# A nanobody against a Candidatus Kryptonia cupin

The target is a cupin domain-containing protein from Candidatus Kryptonia.

Target sequence: MKLTRWDKSYKPDVEELKNILRSEGMTPYIWMDEPGTYYGNHSHAFDEVRWVVSGKMRYGVNNEEFVLGPGDRLDLPAGTIHWARVEGDEPVVYLCASK

Starting nanobody, numbered sequentially rather than by an antibody scheme: QVQLQESGGGLVQAGGSLRLSCAASGGISSLSAMAWFRQAPGKAREFAAGIFNRVAITDYEDSVKGRFTISRDNAKNTMYLQMNSLKPEDTAVYYCAATDRPGGVSIGDEANVDYWGKGTQVTVSS

The two are predicted to dock like this:
């Protein structure tokens, strides 16, 4: 897996992030989860990308936990077992893409 | 139970502007997102612009980005679409759309829409 933290002084912009994902050959779409949303341990047959725009999402991967905040990107190879939960009491908005 | 009413459509010359309104009524406190879809003559209905209600994050179809601005007045429960630099290709019936799903929402997918307005015609003459 690869975790890329946001290193800019400005808030992430949906169109900027969508353009980056398109340049990598993906077709991104936007998704929102409400507080309390939990995706239990699972994996996919495809590589996936999740890129947070607003809010926070907690991930568990390979017995590690970390929180994605605005601008943070997670690349998960196919077959990677993970879980995810909305962190805190604000919705999370993120871009979804797969390879 | 949720009702959506569009207004502000009409005939305008290319290069002109229009502002669409969508007033929401009924059980609207649970709405997660609202959007504008449009259907040009002979085409499928397609996403134009959307907004997530609680976080004010917006999304736009590429062909309208920079020309259209979606906004919402929470006190009036009204969504707006400011359409500038209109082109003949923008001619369509514009539909207000809303969703109240609590467990994950994509506003660009027509399948996620729970409520539709009746539509308002926008005609852009060359």
């Amino acid at each position: 897996m690869k975790l890329t933290r946001w290193d800019k002084s400005y808030k992430p912009d949906v169109e900027e992030l969508k353009n980056i994902l398109r340049s990598e050959g993906m077709t991104p779409y936007i998704w929102m989860d409400e507080p309390g949303t939990y995706y239990g341990n699972h994996s996919h047959a495809f590589d996936e990308v999740r890129w947070v725009v607003s809010g926070k999402m907690r991930y568990g991967v390979n017995n590690e936990e970390f929180v994605l905040g605005p601008g943070d990107r997670l690349d998960l190879p196919a077959g990677t077992i993970h879980w995810a939960r909305v962190e805190g009491d604000e919705p999370v908005v993120y871009l979804c893409a797969s390879k | 139970q949720v009702q959506l009413q569009e207004s502000g459509g009409g005939l305008v010359q290319a290069g002109g502007s229009l502002r669409l309104s969508c007033a929401a009524s009924g059980g609207i406190s649970s709405l997660s997102a609202m959007a504008w879809f449009r259907q040009a003559p002979g085409k499928a209905r397609e996403f134009a612009a959307g907004i997530f209600n609680r976080v004010a994050i917006t999304d736009y179809e590429d062909s309208v980005k920079g020309r259209f601005t979606i906004s919402r007045d929470n006190a009036k429960n009204t969504m707006y679409l400011q359409m500038n630099s209109l082109k003949p290709e923008d001619t369509a019936v514009y539909y207000c759309a809303a969703t109240d799903r609590p467990g994950g929402v994509s506003i660009g997918d027509e399948a996620n829409v729970d409520y539709w307005g009746k539509g308002t015609q926008v005609t852009v003459s060359s």

Every structure and every verdict on binding here comes from computation, not measurement.

## The CDR2 and CDR3 loops

Q: Would the binder replacements R54→V + G104→Y + V105→I help or hurt? R54 salt-bridges target E34 and rests on target P91, G104 grazes target W31, M32 and D33, and V105 hydrogen-bonds to target M32, backbone to backbone.

A: Hurt badly, the prediction says, so the starting design remains the incumbent. The binder cannot be placed reliably, and no single replacement can be blamed.

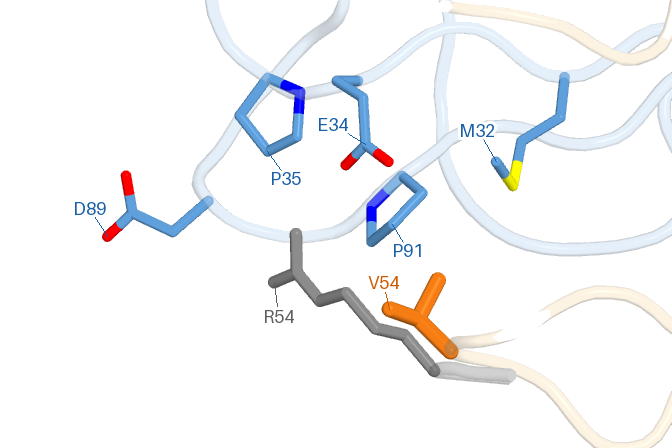
R54→V near target E34 and P91, with the old side chain gray, the new one orange and target residues blue. Here and below, any dashes link polar atoms that lie close in one sampled model; only those that persist from model to model count as bonds in the text.

Q: Does F52→Y + R54→H + P102→T tighten or loosen the modelled complex? Besides R54's salt bridge, this involves F52, lying against target I30, M32 and V93, and P102, brushing target E34.

A: Neither, really; the incumbent stays. Y52 keeps target I30 and M32, H54 loses the salt bridge, and T102 remains peripheral. The bridge seems dispensable, unless the other replacements compensate.

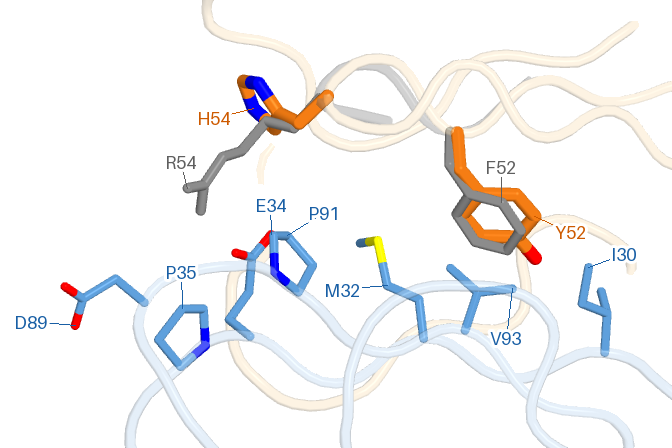
F52→Y + R54→H beside target I30, M32, E34 and P91.

Q: What verdict would you give R54→Y + G103→V? The arginine pairs with target E34, while the glycine skims target D33.

A: Strongly unfavourable; predicted binding plunges. With no dependable structure, contacts cannot say why.

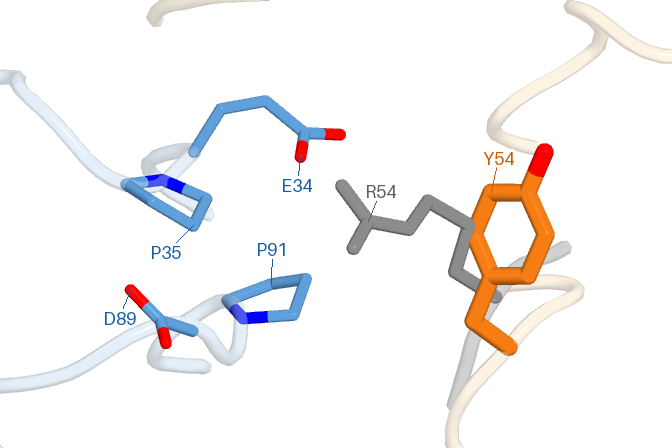
R54→Y with target E34, P35, D89 and P91.

Q: Would R54→Y + S106→V help or hurt? The same arginine goes, now with a serine that touches target W31 and hydrogen-bonds to the backbone of target I30.

A: Hurt greatly, in a prediction that finds no convincing arrangement. Valine lacks serine's hydroxyl, so two polar links may vanish together.

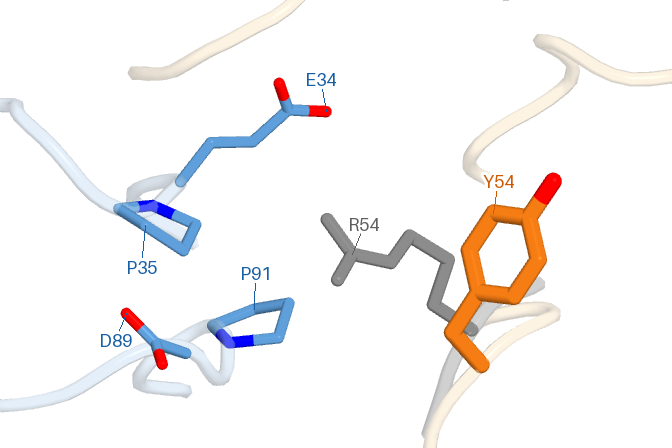
R54→Y facing target E34 and P91.

Q: Does F52→M alone tighten or loosen the computed complex? The phenylalanine covers target I30, M32 and V93.

A: It loosens it drastically, leaving the binder's placement uncertain. This hydrophobic patch probably suits a flat, rigid ring better than a flexible chain.

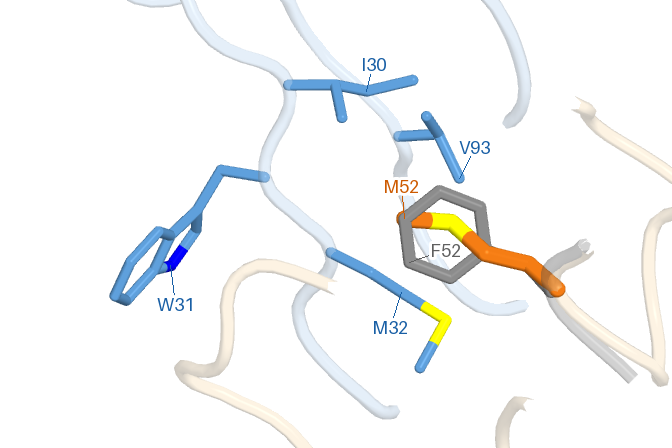
F52→M among target I30, W31, M32 and V93.

Q: How would you judge R54→L + I57→Y? R54 meets target E34 and P91, and I57 leans on target V53 and S54.

A: Very unfavourable for predicted binding, with no trustworthy complex. Tyrosine may be too bulky beside that target strand, though losing arginine could also matter.

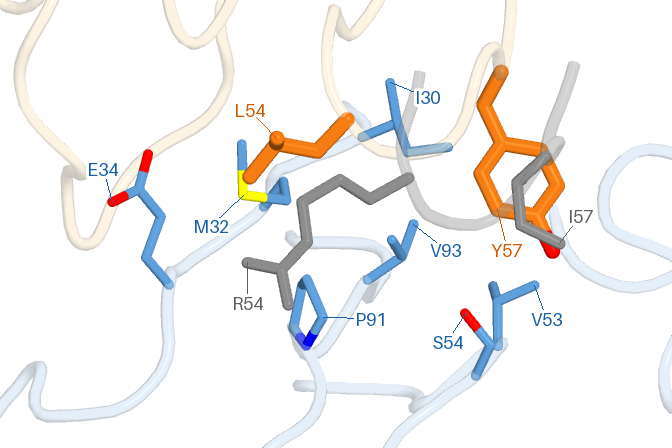
R54→L + I57→Y near target E34, V53, S54 and P91.

Q: Would G104→M help or hurt? This glycine makes only glancing contact with target W31, M32 and D33.

A: Hurt severely; the prediction settles on no clear binding mode. Glycine may allow a close approach or backbone shape that a large side chain prevents.

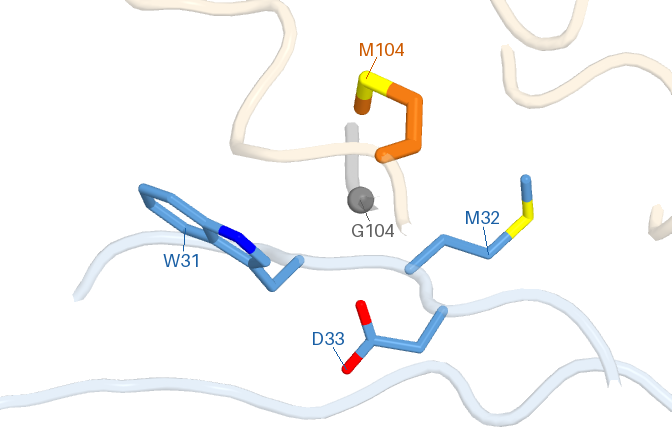
G104→M beside target W31, M32 and D33.

Q: Does F52→Y + R54→F + I57→L tighten or loosen the modelled complex? Together, the old residues reach target I30, M32, E34, V53, S54, P91 and V93.

A: It loosens it sharply, with no reliable geometry, and the starting design is still the incumbent. Y52 appears in the earlier neutral variant, so suspicion falls more on F54 or L57.

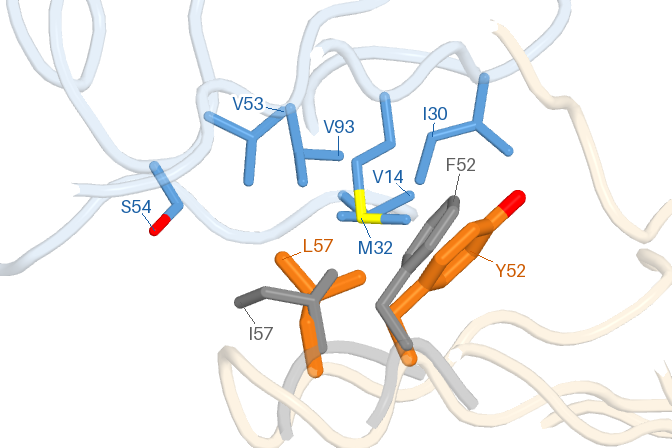
F52→Y + I57→L with target I30, M32, V53, S54 and V93.

## CDR3 along the target's I30–T37 stretch

Q: What is your verdict on F52→Y + P102→R? F52 sits on the hydrophobic patch, and P102 scarcely reaches target E34.

A: Favourable; predicted binding rises, and this becomes the incumbent. R102 lies against target E34, their backbones hydrogen-bonded, while Y52 holds target I30 and M32. Binder V105 gains packing against target M32, and binder I57 loses target V53. Arginine has the backbone NH that proline lacks, which may aid pairing, but its effect is not isolated.

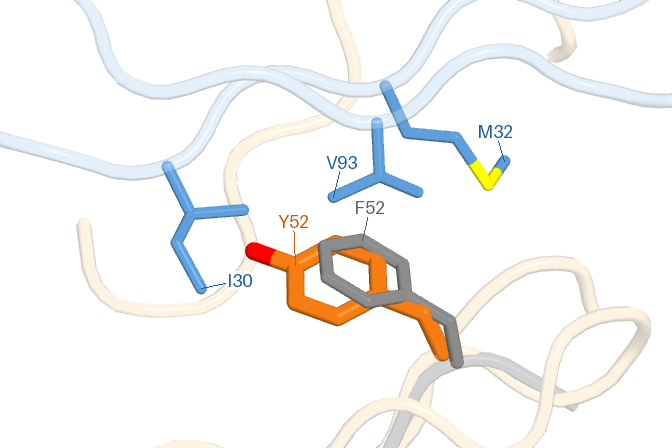
F52→Y against target I30, M32 and V93.

Q: Would S106→N help or hurt? The serine contacts target W31 and hydrogen-bonds to the backbone of target I30.

A: Help, by prediction, and N106 is carried forward. It keeps target W31 but loses the hydrogen bond, so the contacts do not explain the gain.

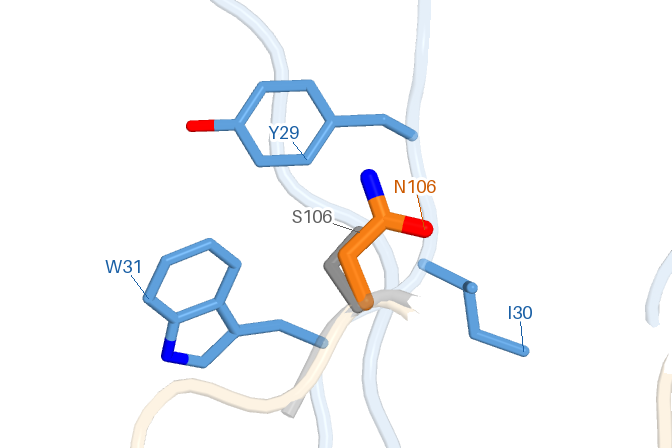
S106→N near target Y29, I30 and W31.

Q: Does T99→S + G103→S + D109→N tighten or loosen the computed complex? G103 brushes target M32, D33 and T37; the other two have no lasting target contact.

A: It tightens it, and all three join the incumbent. S103 nestles against target T37 and hydrogen-bonds to it, while binder N106 loses target W31. The new bond is a plausible cause, although S99 and N109, still without steady contacts, could influence loop shape.

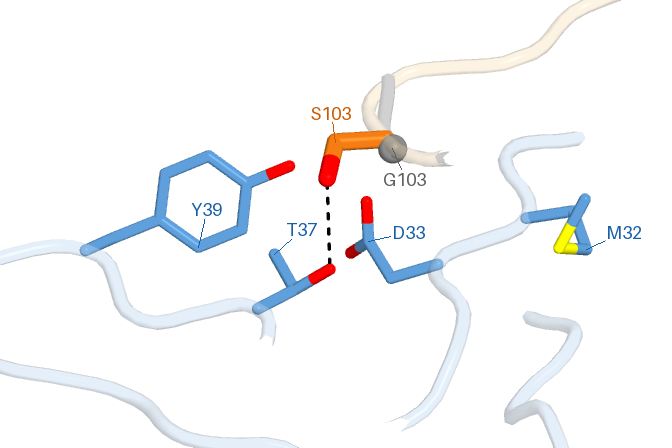
G103→S with target M32, D33, T37 and Y39.

Q: What verdict does R102→F deserve? The arginine now engages target E34 through packing, a backbone hydrogen bond and a salt bridge, and also bonds to the backbone of target P35.

A: Unfavourable; predicted binding falls, and R102 stays. F102 keeps the backbone pairing and spreads across target E34 to T37, while binder D59 loses target I30. Broader packing apparently cannot repay the loss of arginine's polar links.

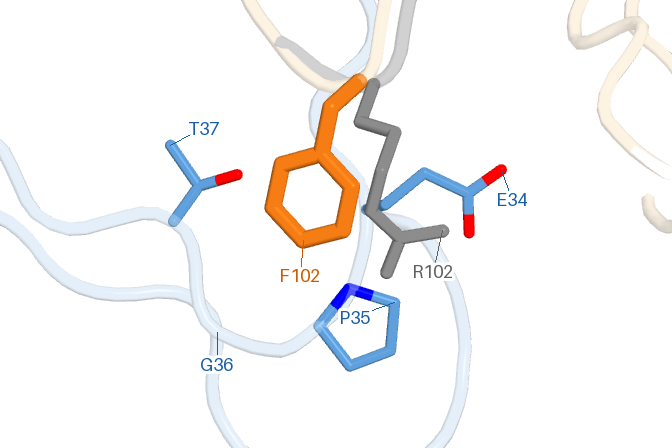
R102→F along target E34, P35, G36 and T37.

## Around target M32, P91 and V93

Q: Would S32→E + R54→K help or hurt? S32, in CDR1, grazes target M32 and E34. R54 now rests on target P91 and hydrogen-bonds to the backbone of target D89.

A: Hurt, according to the prediction, so neither is kept. E32 touches target M32 but brings negative charge near target E34. K54 retains target P91 without the hydrogen bond, and binder D59 again loses target I30. Repulsion and the missing bond may both contribute.

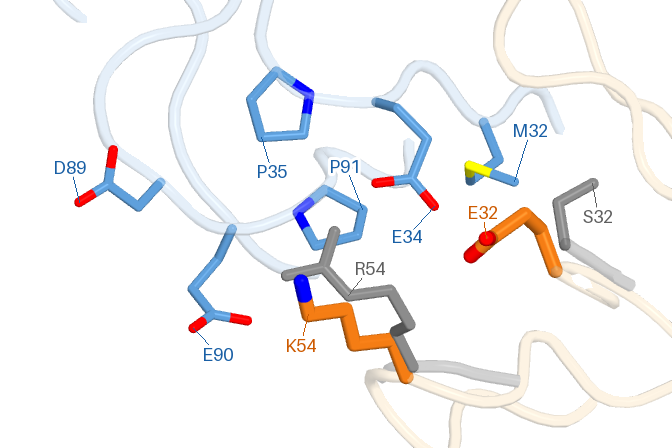
S32→E + R54→K near target M32, E34, D89 and P91.

Q: Does G104→W tighten or loosen the modelled complex? The glycine's backbone now hydrogen-bonds to target M32 and D33.

A: It loosens it greatly, and glycine stays. W104 keeps both bonds and adds contact with target W31 and Y39, so the contacts offer no explanation. Strain from a bulky side chain would fit the tyrosine and methionine variants too.

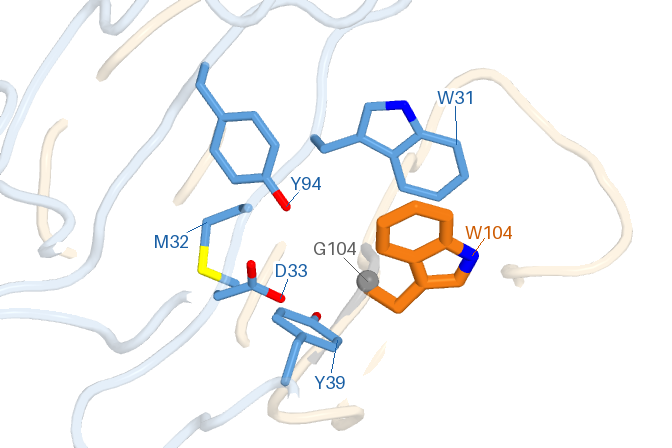
G104→W among target W31, M32, D33 and Y39.

Q: What verdict would you give V55→A + I57→V + V105→L? V55 touches target P91, I57 now meets target S54 and V93, and V105 both lies against target M32 and pairs with its backbone.

A: Favourable; computed binding goes up, making this the incumbent. A55 has only faint contacts, V57 sits against target V53 and V93, and L105 keeps both links to target M32. Smaller CDR2 side chains may seat better, or leucine may fit more snugly.

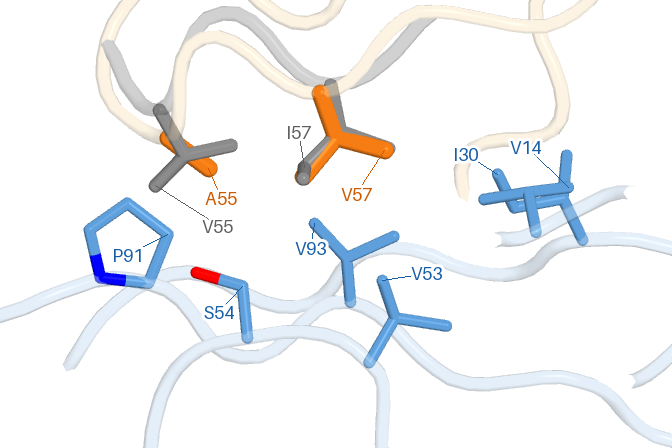
V55→A + I57→V beside target V53, S54, P91 and V93.

Q: Would R54→L + A55→L + V57→L help or hurt? R54 now salt-bridges target E90 while holding target D89 and P91. A55 skims target S54 and V93, and V57 contacts target V53 and V93.

A: Hurt heavily, in the prediction, so the incumbent stands. L55 reaches target P91 and V93, and L57 adds target V14, but L54 loses arginine's polar links. That loss, crowding, or both probably outweigh the extra hydrophobic contact.

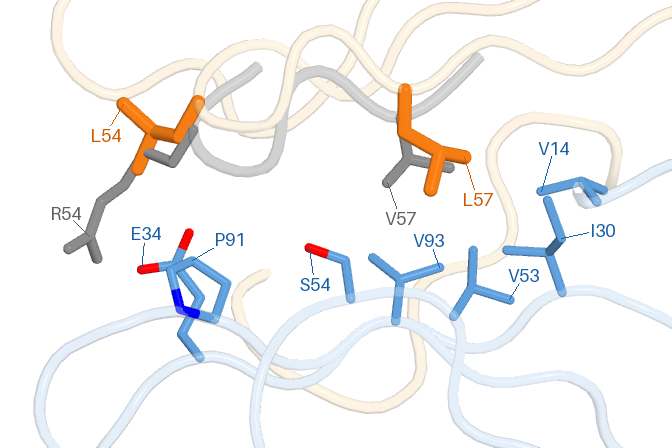
R54→L + V57→L with target V14, E34, V53, P91 and V93.

## The whole interface

The best design carries F52→Y + V55→A + I57→V + T99→S + P102→R + G103→S + V105→L + S106→N + D109→N. Its interface is modelled with confidence, and its predicted binding is far better than the starting design's.

Final sequence: QVQLQESGGGLVQAGGSLRLSCAASGGISSLSAMAWFRQAPGKAREFAAGIYNRAAVTDYEDSVKGRFTISRDNAKNTMYLQMNSLKPEDTAVYYCAASDRRSGLNIGNEANVDYWGKGTQVTVSS

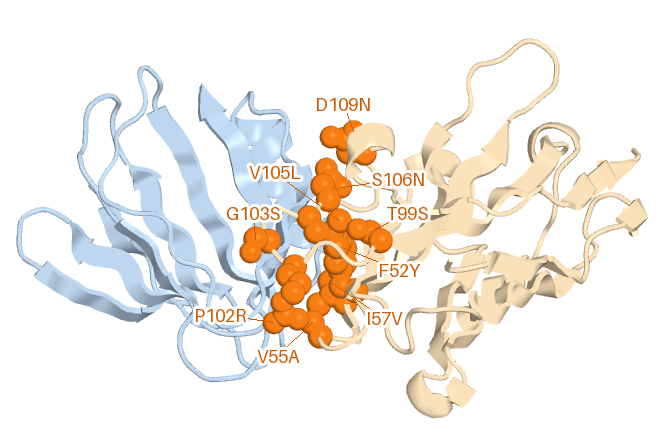
The final complex, with the target pale blue, the binder pale orange and side chains that differ from the start as orange spheres.

The predictions favour a CDR3 whose backbone pairs with target M32 and E34. It does best with arginine at 102 for target E34, glycine at 104, and an aliphatic residue at 105 against target M32. Serine at 103 supplies a hydrogen bond to target T37, though it is never tested alone. Asparagine is preferred to serine at 106, and ends up against target I30.

In CDR2, they favour an aromatic ring at 52 over target I30 and M32, arginine at 54 beside the target's D89–P91 loop, and compact residues at 55 and 57. The evidence at 54, 55 and 57 comes only from combined replacements. Binder D59 and D62, never varied, form salt bridges with target K18 and R22.

The predictions argue against methionine at 52, phenylalanine at 102 and bulk at 104. More tentatively, they also discourage hydrophobic replacements at 54, leucine or tyrosine at 57, and negative charge near target E34.